The target is human Pleckstrin homology domain-containing family J member 1.

Target sequence: MRYNEKELQALSRQPAEMAAELGMRGPKKGSVLKRRLVKLVVNFLFYFRTDEAEPVGALLLERCRVVREEPGTFSISFIEDPERKYHFECSSEEQCQEWMEALRRASYEFMRRSLIFYRNEIRKVTGKDPLEQFGISEEARFQLSGLQA

Starting minibinder: SRFREIVEMILRYQHKFTLIPGVRRRAEYVIKNAPYPLSEDERVEVYEILLRKWNEWFEENLDEMIDEVLDYVQQ

Modelled complex:
Amino acid sequence: MRYNEKELQALSRQPAEMAAELGMRGPKKGSVLKRRLVKLVVNFLFYFRTDEAEPVGALLLERCRVVREEPGTFSISFIEDPERKYHFECSSEEQCQEWMEALRRASYEFMRRSLIFYRNEIRKVTGKDPLEQFGISEEARFQLSGLQA
Amino acid sequence: SRFREIVEMILRYQHKFTLIPGVRRRAEYVIKNAPYPLSEDERVEVYEILLRKWNEWFEENLDEMIDEVLDYVQQ
Repeated sequence: MRYNEKELQALSRQPAEMAAELGMRGPKKGSVLKRRLVKLVVNFLFYFRTDEAEPVGALLLERCRVVREEPGTFSISFIEDPERKYHFECSSEEQCQEWMEALRRASYEFMRRSLIFYRNEIRKVTGKDPLEQFGISEEARFQLSGLQA
Repeated sequence: SRFREIVEMILRYQHKFTLIPGVRRRAEYVIKNAPYPLSEDERVEVYEILLRKWNEWFEENLDEMIDEVLDYVQQ
């Protein structure tokens, strides 16, 4: 799915699941660690200059891997572009663990697998798919949230 | 209970998984059916309003949705 700059700006203004100032370093050789406000919204990780409201960039958490590098430090890399690797430095090991867990759970693949897994768990015990009662696709279930009314 | 927790997880993942594509589709519908051509800034505003409204609706209605799902699967 492609996203335009204006849509990403709007999404970056939504309430974050998690946000903090972290040290961040991009994939370019010679890049240096910079302080960034880092903000997790759905499956996007936005990063901002600490004095600006407009994001510097966004990472789509799709086909990516979150890895512990050193105590208090983790990285995000992308399967289709292994050289595209971002490093993050947290203020503590506890913050690092919290961020790694949140980022892994926010990936598109993790959300999809978790949804399938939990639906199957209910189906195994009850014989019923918890989402089937609406008799429609996942997209149409979204429409049942009241935006069509 | 354990079923309630699992149903909540299902609904939260469903919401997150479908939020962006669903809001985009609804925003395009609103833009297409607007009484006048919307500017780029106005299109972004429609998208942002729908994002906010959809998230607020979800949180306000989550407990009721959980109850409805539980009633269905435990019949």

All structures and binding outcomes here are computational predictions, and none has been measured.

## Round 1: Positions 14, 19 and 41

Q14R+L19F+D41Q ranks far lower than the starting design, which remains the incumbent. Originally, binder Q14 rests against target L131, while L19 and D41 only graze target V42 and K6, respectively. The variant cannot be placed reliably on the target. Added bulk or a more positive charge could be responsible, but no single substitution can be blamed.

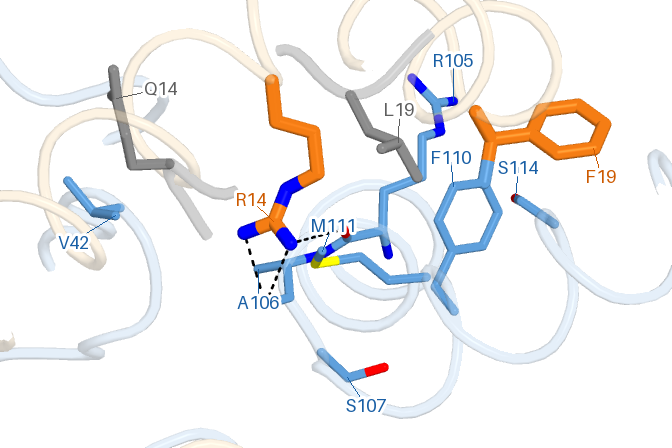
Q14R and L19F near target V42, F110 and M111, with the old binder overlaid on the new pose (old side chains gray, new ones orange, target residues blue). Dashes in these pictures mark polar contacts in a single prediction; a bond that most other predictions lack is treated as absent in the text.

## Round 2: Positions 9, 17 and 53

The calculation strongly disfavors M9Y+F17W+K53I. In the incumbent, M9 lies against target Y118, F17 meets target Y108 and R112, and K53 brushes target L147. The variant has no dependable binding mode. Larger aromatics may crowd the target helix, though the contacts cannot confirm this.

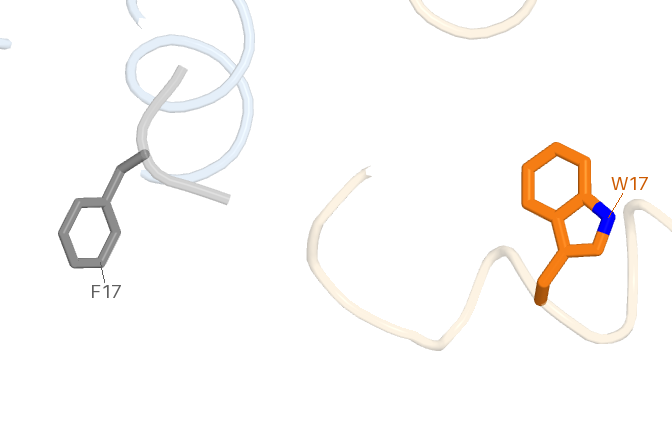
F17W, with the old binder overlaid on the new pose and no target residue near enough to draw.

## Round 3: Positions 9, 17 and 29

M9E+F17L+Y29F is predicted to bind more tightly and becomes the incumbent. Binder L17 keeps target Y108 and trades R112 for M111 and L115, nonpolar partners well suited to leucine. Binder E9 still lies against target Y118, and position 29 has no consistent partner before or after. Elsewhere, binder L50 reaches target F142 and Q75 hydrogen-bonds to target K128. A better fit at position 17 is plausible, but the substitutions are not tested separately.

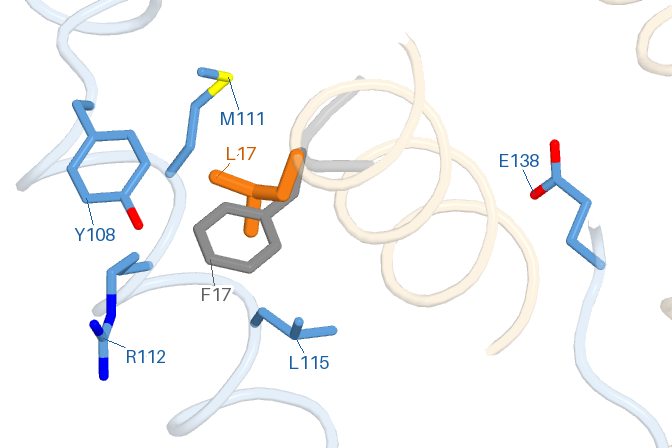
F17L among target Y108, M111, R112 and L115.

## Round 4: Position 16

K16T alone is predicted to be very harmful. The incumbent's lysine forms a salt bridge with target E17 and leans on M111. Threonine touches target M111 and V42, but is short and uncharged, and the bridge disappears. Neighboring binder L17 also loses target L115. Gains elsewhere, including a salt bridge from binder R2 to target E121, do not compensate, suggesting that this particular charge pair matters.

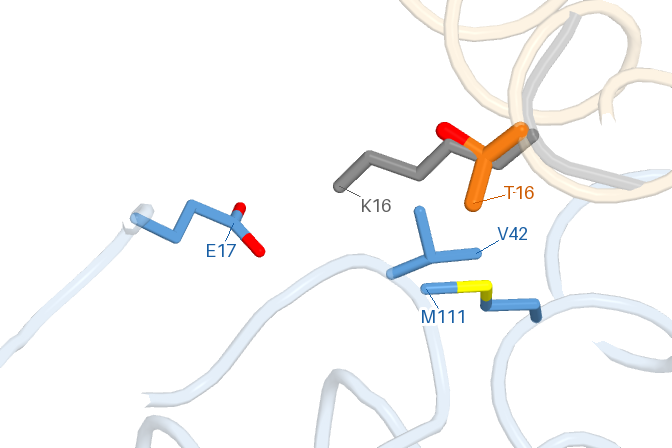
K16T beside target E17, V42 and M111.

## Round 5: Positions 10 and 26

I10L+R26L probably ranks lower and is not kept. Binder I10 occupies a largely hydrophobic patch formed by target L115, Y118, R119, P130 and L131. Binder R26 lies against target E139 and Q143 and hydrogen-bonds to Q148. In the variant the binder shifts, and neither leucine holds a consistent contact. This round cannot show which substitution drives the movement.

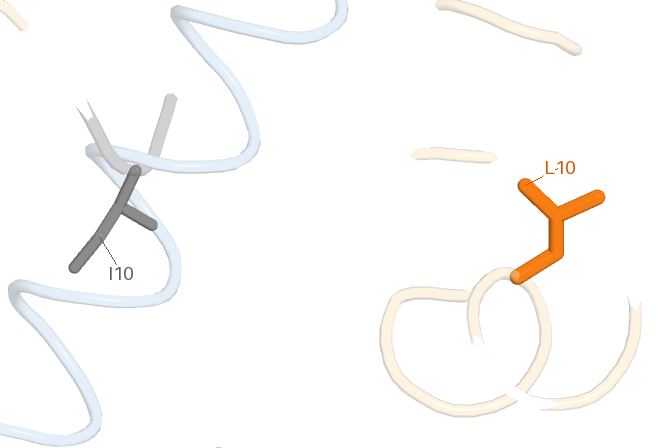
I10L, with the old binder superimposed on the new pose and no target residue within drawing range.

## Round 6: Positions 57 and 65

W57H+M65Y leaves the ranking essentially unchanged, so the incumbent stays. Binder W57 spreads across target E138, R141, F142 and S145, whereas the smaller histidine keeps F142 and hydrogen-bonds to S145. Binder Y65 meets target F134 just as methionine does. The full tryptophan ring seems dispensable in this combination.

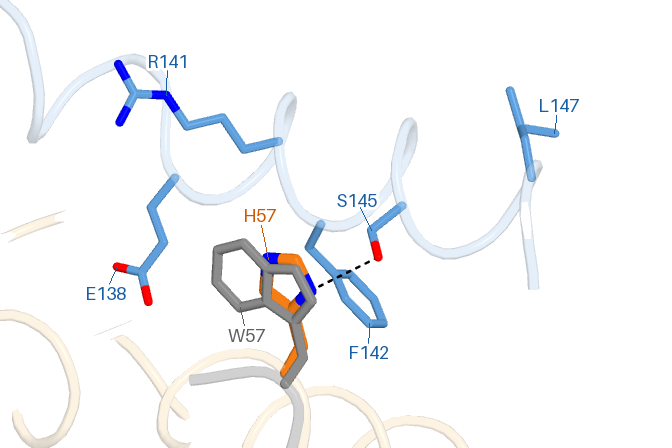
W57H near target E138, R141, F142 and S145.

## Round 7: Positions 6 and 20

I6M+I20P is predicted to bind far more weakly. In the incumbent, I6 sits against target Y118 and I122, and I20 against target Y3. No trustworthy placement emerges for the variant. Proline lacks a backbone amide hydrogen, and placing one directly before binder P21 could distort the first helix.

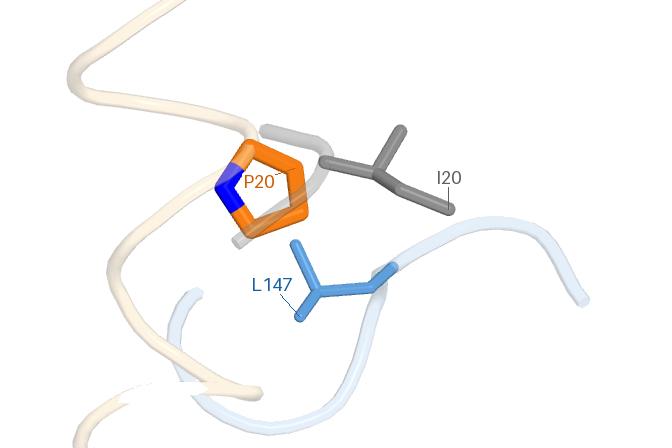
I20P near target L147, with the old binder overlaid on the new pose.

## Round 8: Positions 6 and 43

I6M+R43I ranks slightly higher, and both substitutions are carried forward. Binder M6 retains target Y118 and I122. Binder R43 has no lasting partner, but I43 settles against target K6, and neighboring V44 adds target Q9 and A10. Removing a positive charge near that lysine may help, although the gain belongs to the pair. Since methionine is tolerated here, I20P is the likelier cause of the drop in round 7.

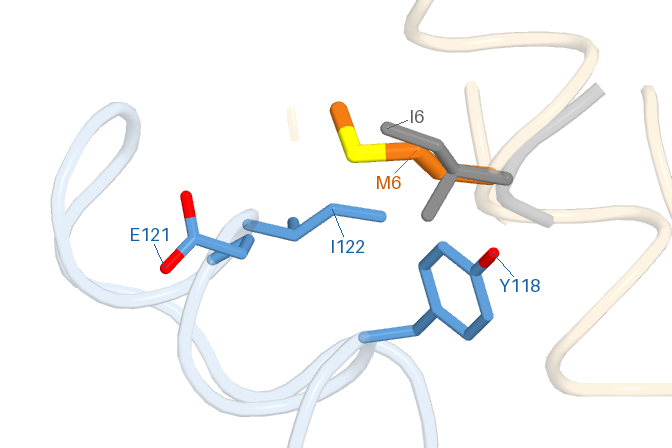
I6M beside target Y118, E121 and I122.

## Round 9: Positions 40 and 54

The calculation is indifferent to E40D+W54V, which is not adopted. Binder D40, though shorter, preserves the salt bridge to target K6. Binder W54 hydrogen-bonds to target E138 and covers E139 and F142; valine loses that bond and touches R141 and F142. Keeping the acid at 40 and a nonpolar contact at 54 may be enough.

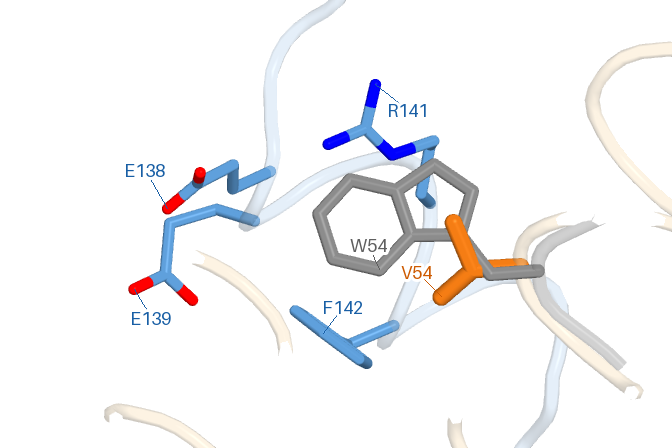
W54V near target E138, E139, R141 and F142.

## Round 10: Position 10

On its own, I10L is slightly favored by the calculation and joins the incumbent. Both isomers touch target L115, Y118, R119, I122, P130 and L131, so any local advantage presumably comes from shape. Elsewhere, binder F3 gains target I122, I20 gains target V42, and Y72 replaces M65 against target F134. The result points toward R26L as the liability in round 5, though the background has since changed.

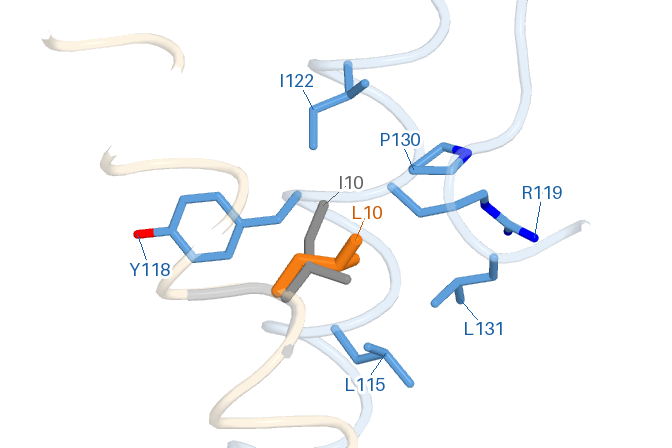
I10L among target L115, Y118, R119, I122, P130 and L131.

## Round 11: Positions 25, 68 and 75

R25K+E68Q+Q75T ranks about level with the incumbent and is set aside. The salt bridge from binder position 25 moves from target E139 to E138. Position 68 gives up its bridge to target R141 and touches F134 instead. At the binder's terminus, T75 hydrogen-bonds to target K128, which Q75 only skims. These polar exchanges may roughly cancel.

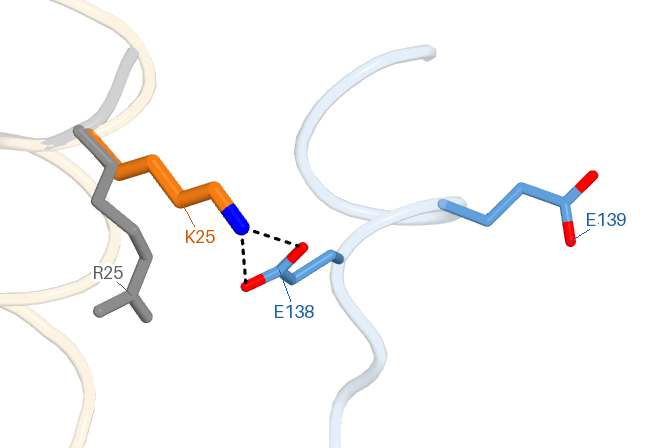
R25K beside target E138 and E139.

## Round 12: Positions 10 and 57

Slightly weaker binding is predicted for L10A+W57Q, so the incumbent stands. Alanine is too small to fill leucine's place and only grazes target L115, Y118 and L131. Binder Q57 keeps target F142 and hydrogen-bonds to the Q143 backbone, but loses E138 and R141. Binder L11 and Q14 pick up target L131 and L115, respectively, perhaps cushioning the loss.

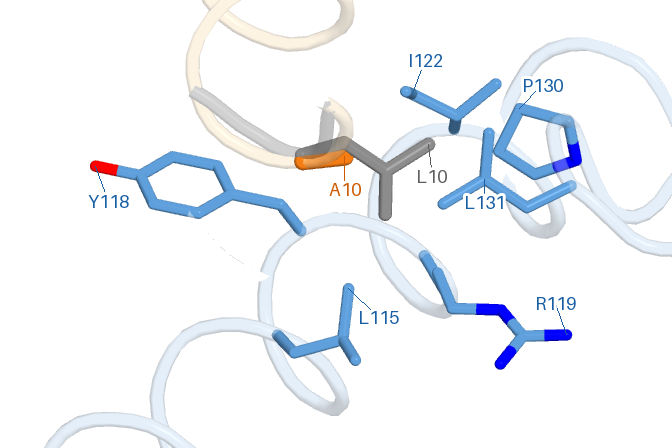
L10A among target L115, Y118, I122 and L131.

## Round 13: Position 53

K53L is predicted to be harmless but brings no gain, and is not retained. Lysine and leucine both rest against target F142. This suggests that the contact uses lysine's hydrocarbon stem and does not need its charge.

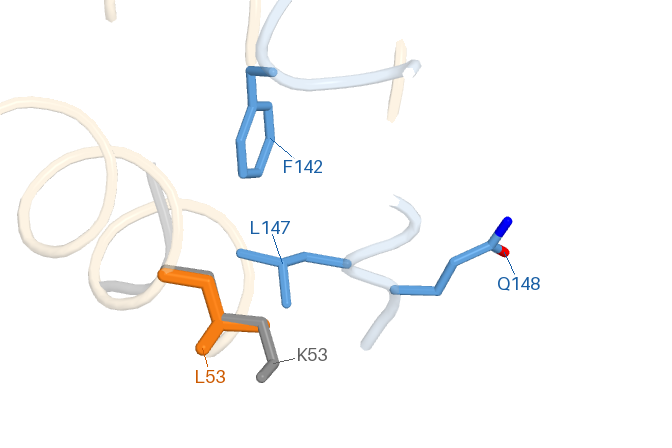
K53L near target F142, L147 and Q148.

## Round 14: Positions 51 and 58

L51I+F58T is strongly disfavored by the calculation. The incumbent's L51 nestles against target A10, L11 and Q14, and its F58 touches target E138. The variant's placement is too uncertain to interpret. Two β-branched residues may weaken the binder's second helix, or losing the aromatic ring may disturb its packing.

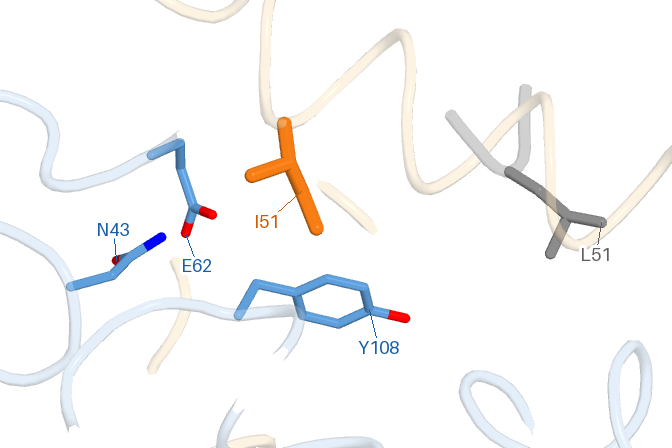
L51I near target N43, E62 and Y108, with the old binder superimposed on the new pose.

## Round 15: Positions 54 and 68

With W54L+E68Q, predicted binding hardly changes, and the incumbent holds. Binder L54 keeps target F142 but loses E139 and the hydrogen bond to E138. Neutral Q68 forfeits the salt bridge to target R141. As in rounds 9 and 11, neither polar interaction appears essential; here, new hydrogen bonds from binder H15 and T18 to target R141 may compensate.

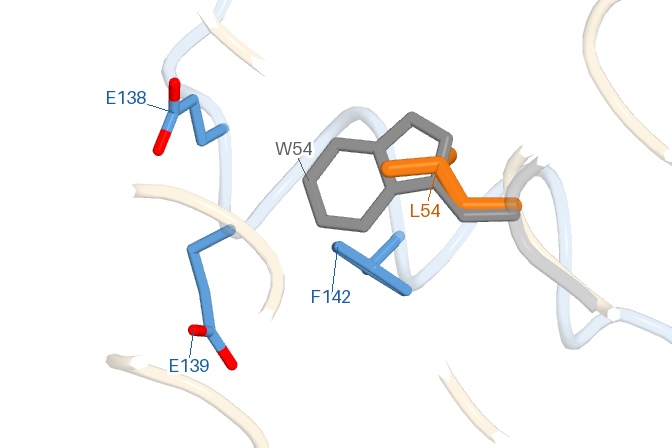
W54L beside target E138, E139 and F142.

## Round 16: Positions 10, 40 and 51

L10F+E40Y+L51T ranks about the same and is not carried forward. Binder F10 keeps leucine's partners except target Y118. Binder Y40 exchanges the salt bridge with target K6 for hydrogen bonds to E5 and Q9, while binder T51 retains only target Q14. Tolerance of β-branched threonine at 51 makes F58T the stronger suspect in round 14, without proving it.

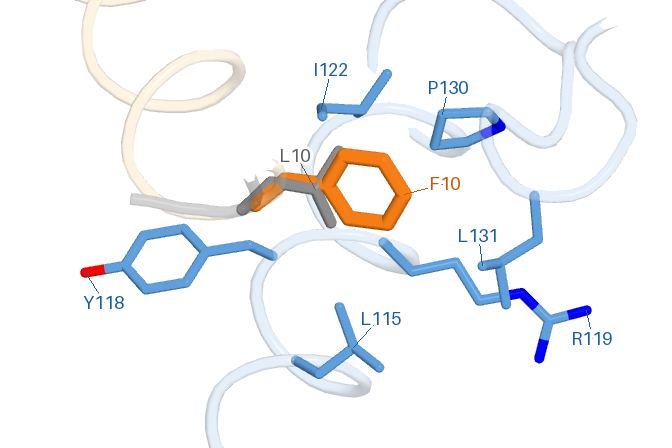
L10F among target L115, Y118, R119, I122, P130 and L131.

## What the predictions favor

The best design is the incumbent from round 10, carrying I6M+M9E+I10L+F17L+Y29F+R43I. It ranks far higher than the start, and its interface is modelled with confidence.

Final sequence: SRFREMVEELLRYQHKLTLIPGVRRRAEFVIKNAPYPLSEDEIVEVYEILLRKWNEWFEENLDEMIDEVLDYVQQ

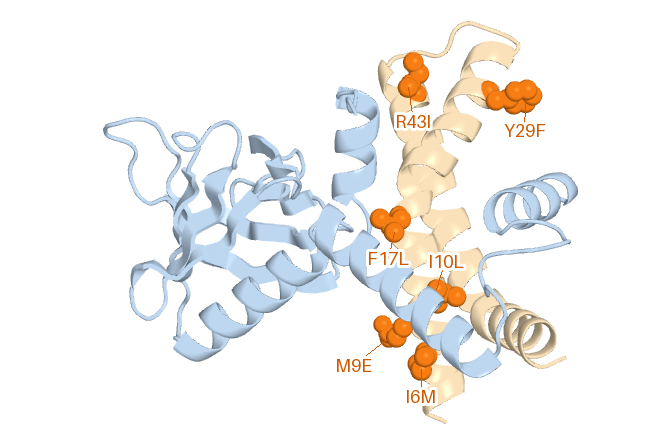
The whole final complex, with the target pale blue, the binder pale orange and side chains that differ from the start as orange spheres.

On the binder's first helix, the predictions favor hydrophobic side chains at 3, 6, 10, 13 and 17, facing the target from Y108 to L131. Leucine slightly outranks isoleucine at 10, while M6 and L17 are supported only as parts of combinations. The clearest polar preference is binder K16 opposite target E17. Binder I20 is worth preserving against target Y3, L11, V42 and F44.

On the second helix, the favored design sets I43, V44, Y47 and L51 against the target's N-terminal helix, and V69 and V73 against target P130. Binder positions 53, 54 and 57 accept varied side chains, and the tolerated ones all still reach target F142. The salt bridges from binder 25, 40 and 68 appear negotiable.

The calculation argues directly against K16T. Combined substitutions also suggest avoiding proline at 20, alanine at 10, and removal of R26 or F58, and they warrant caution with added bulk at 9, 14, 17 and 19.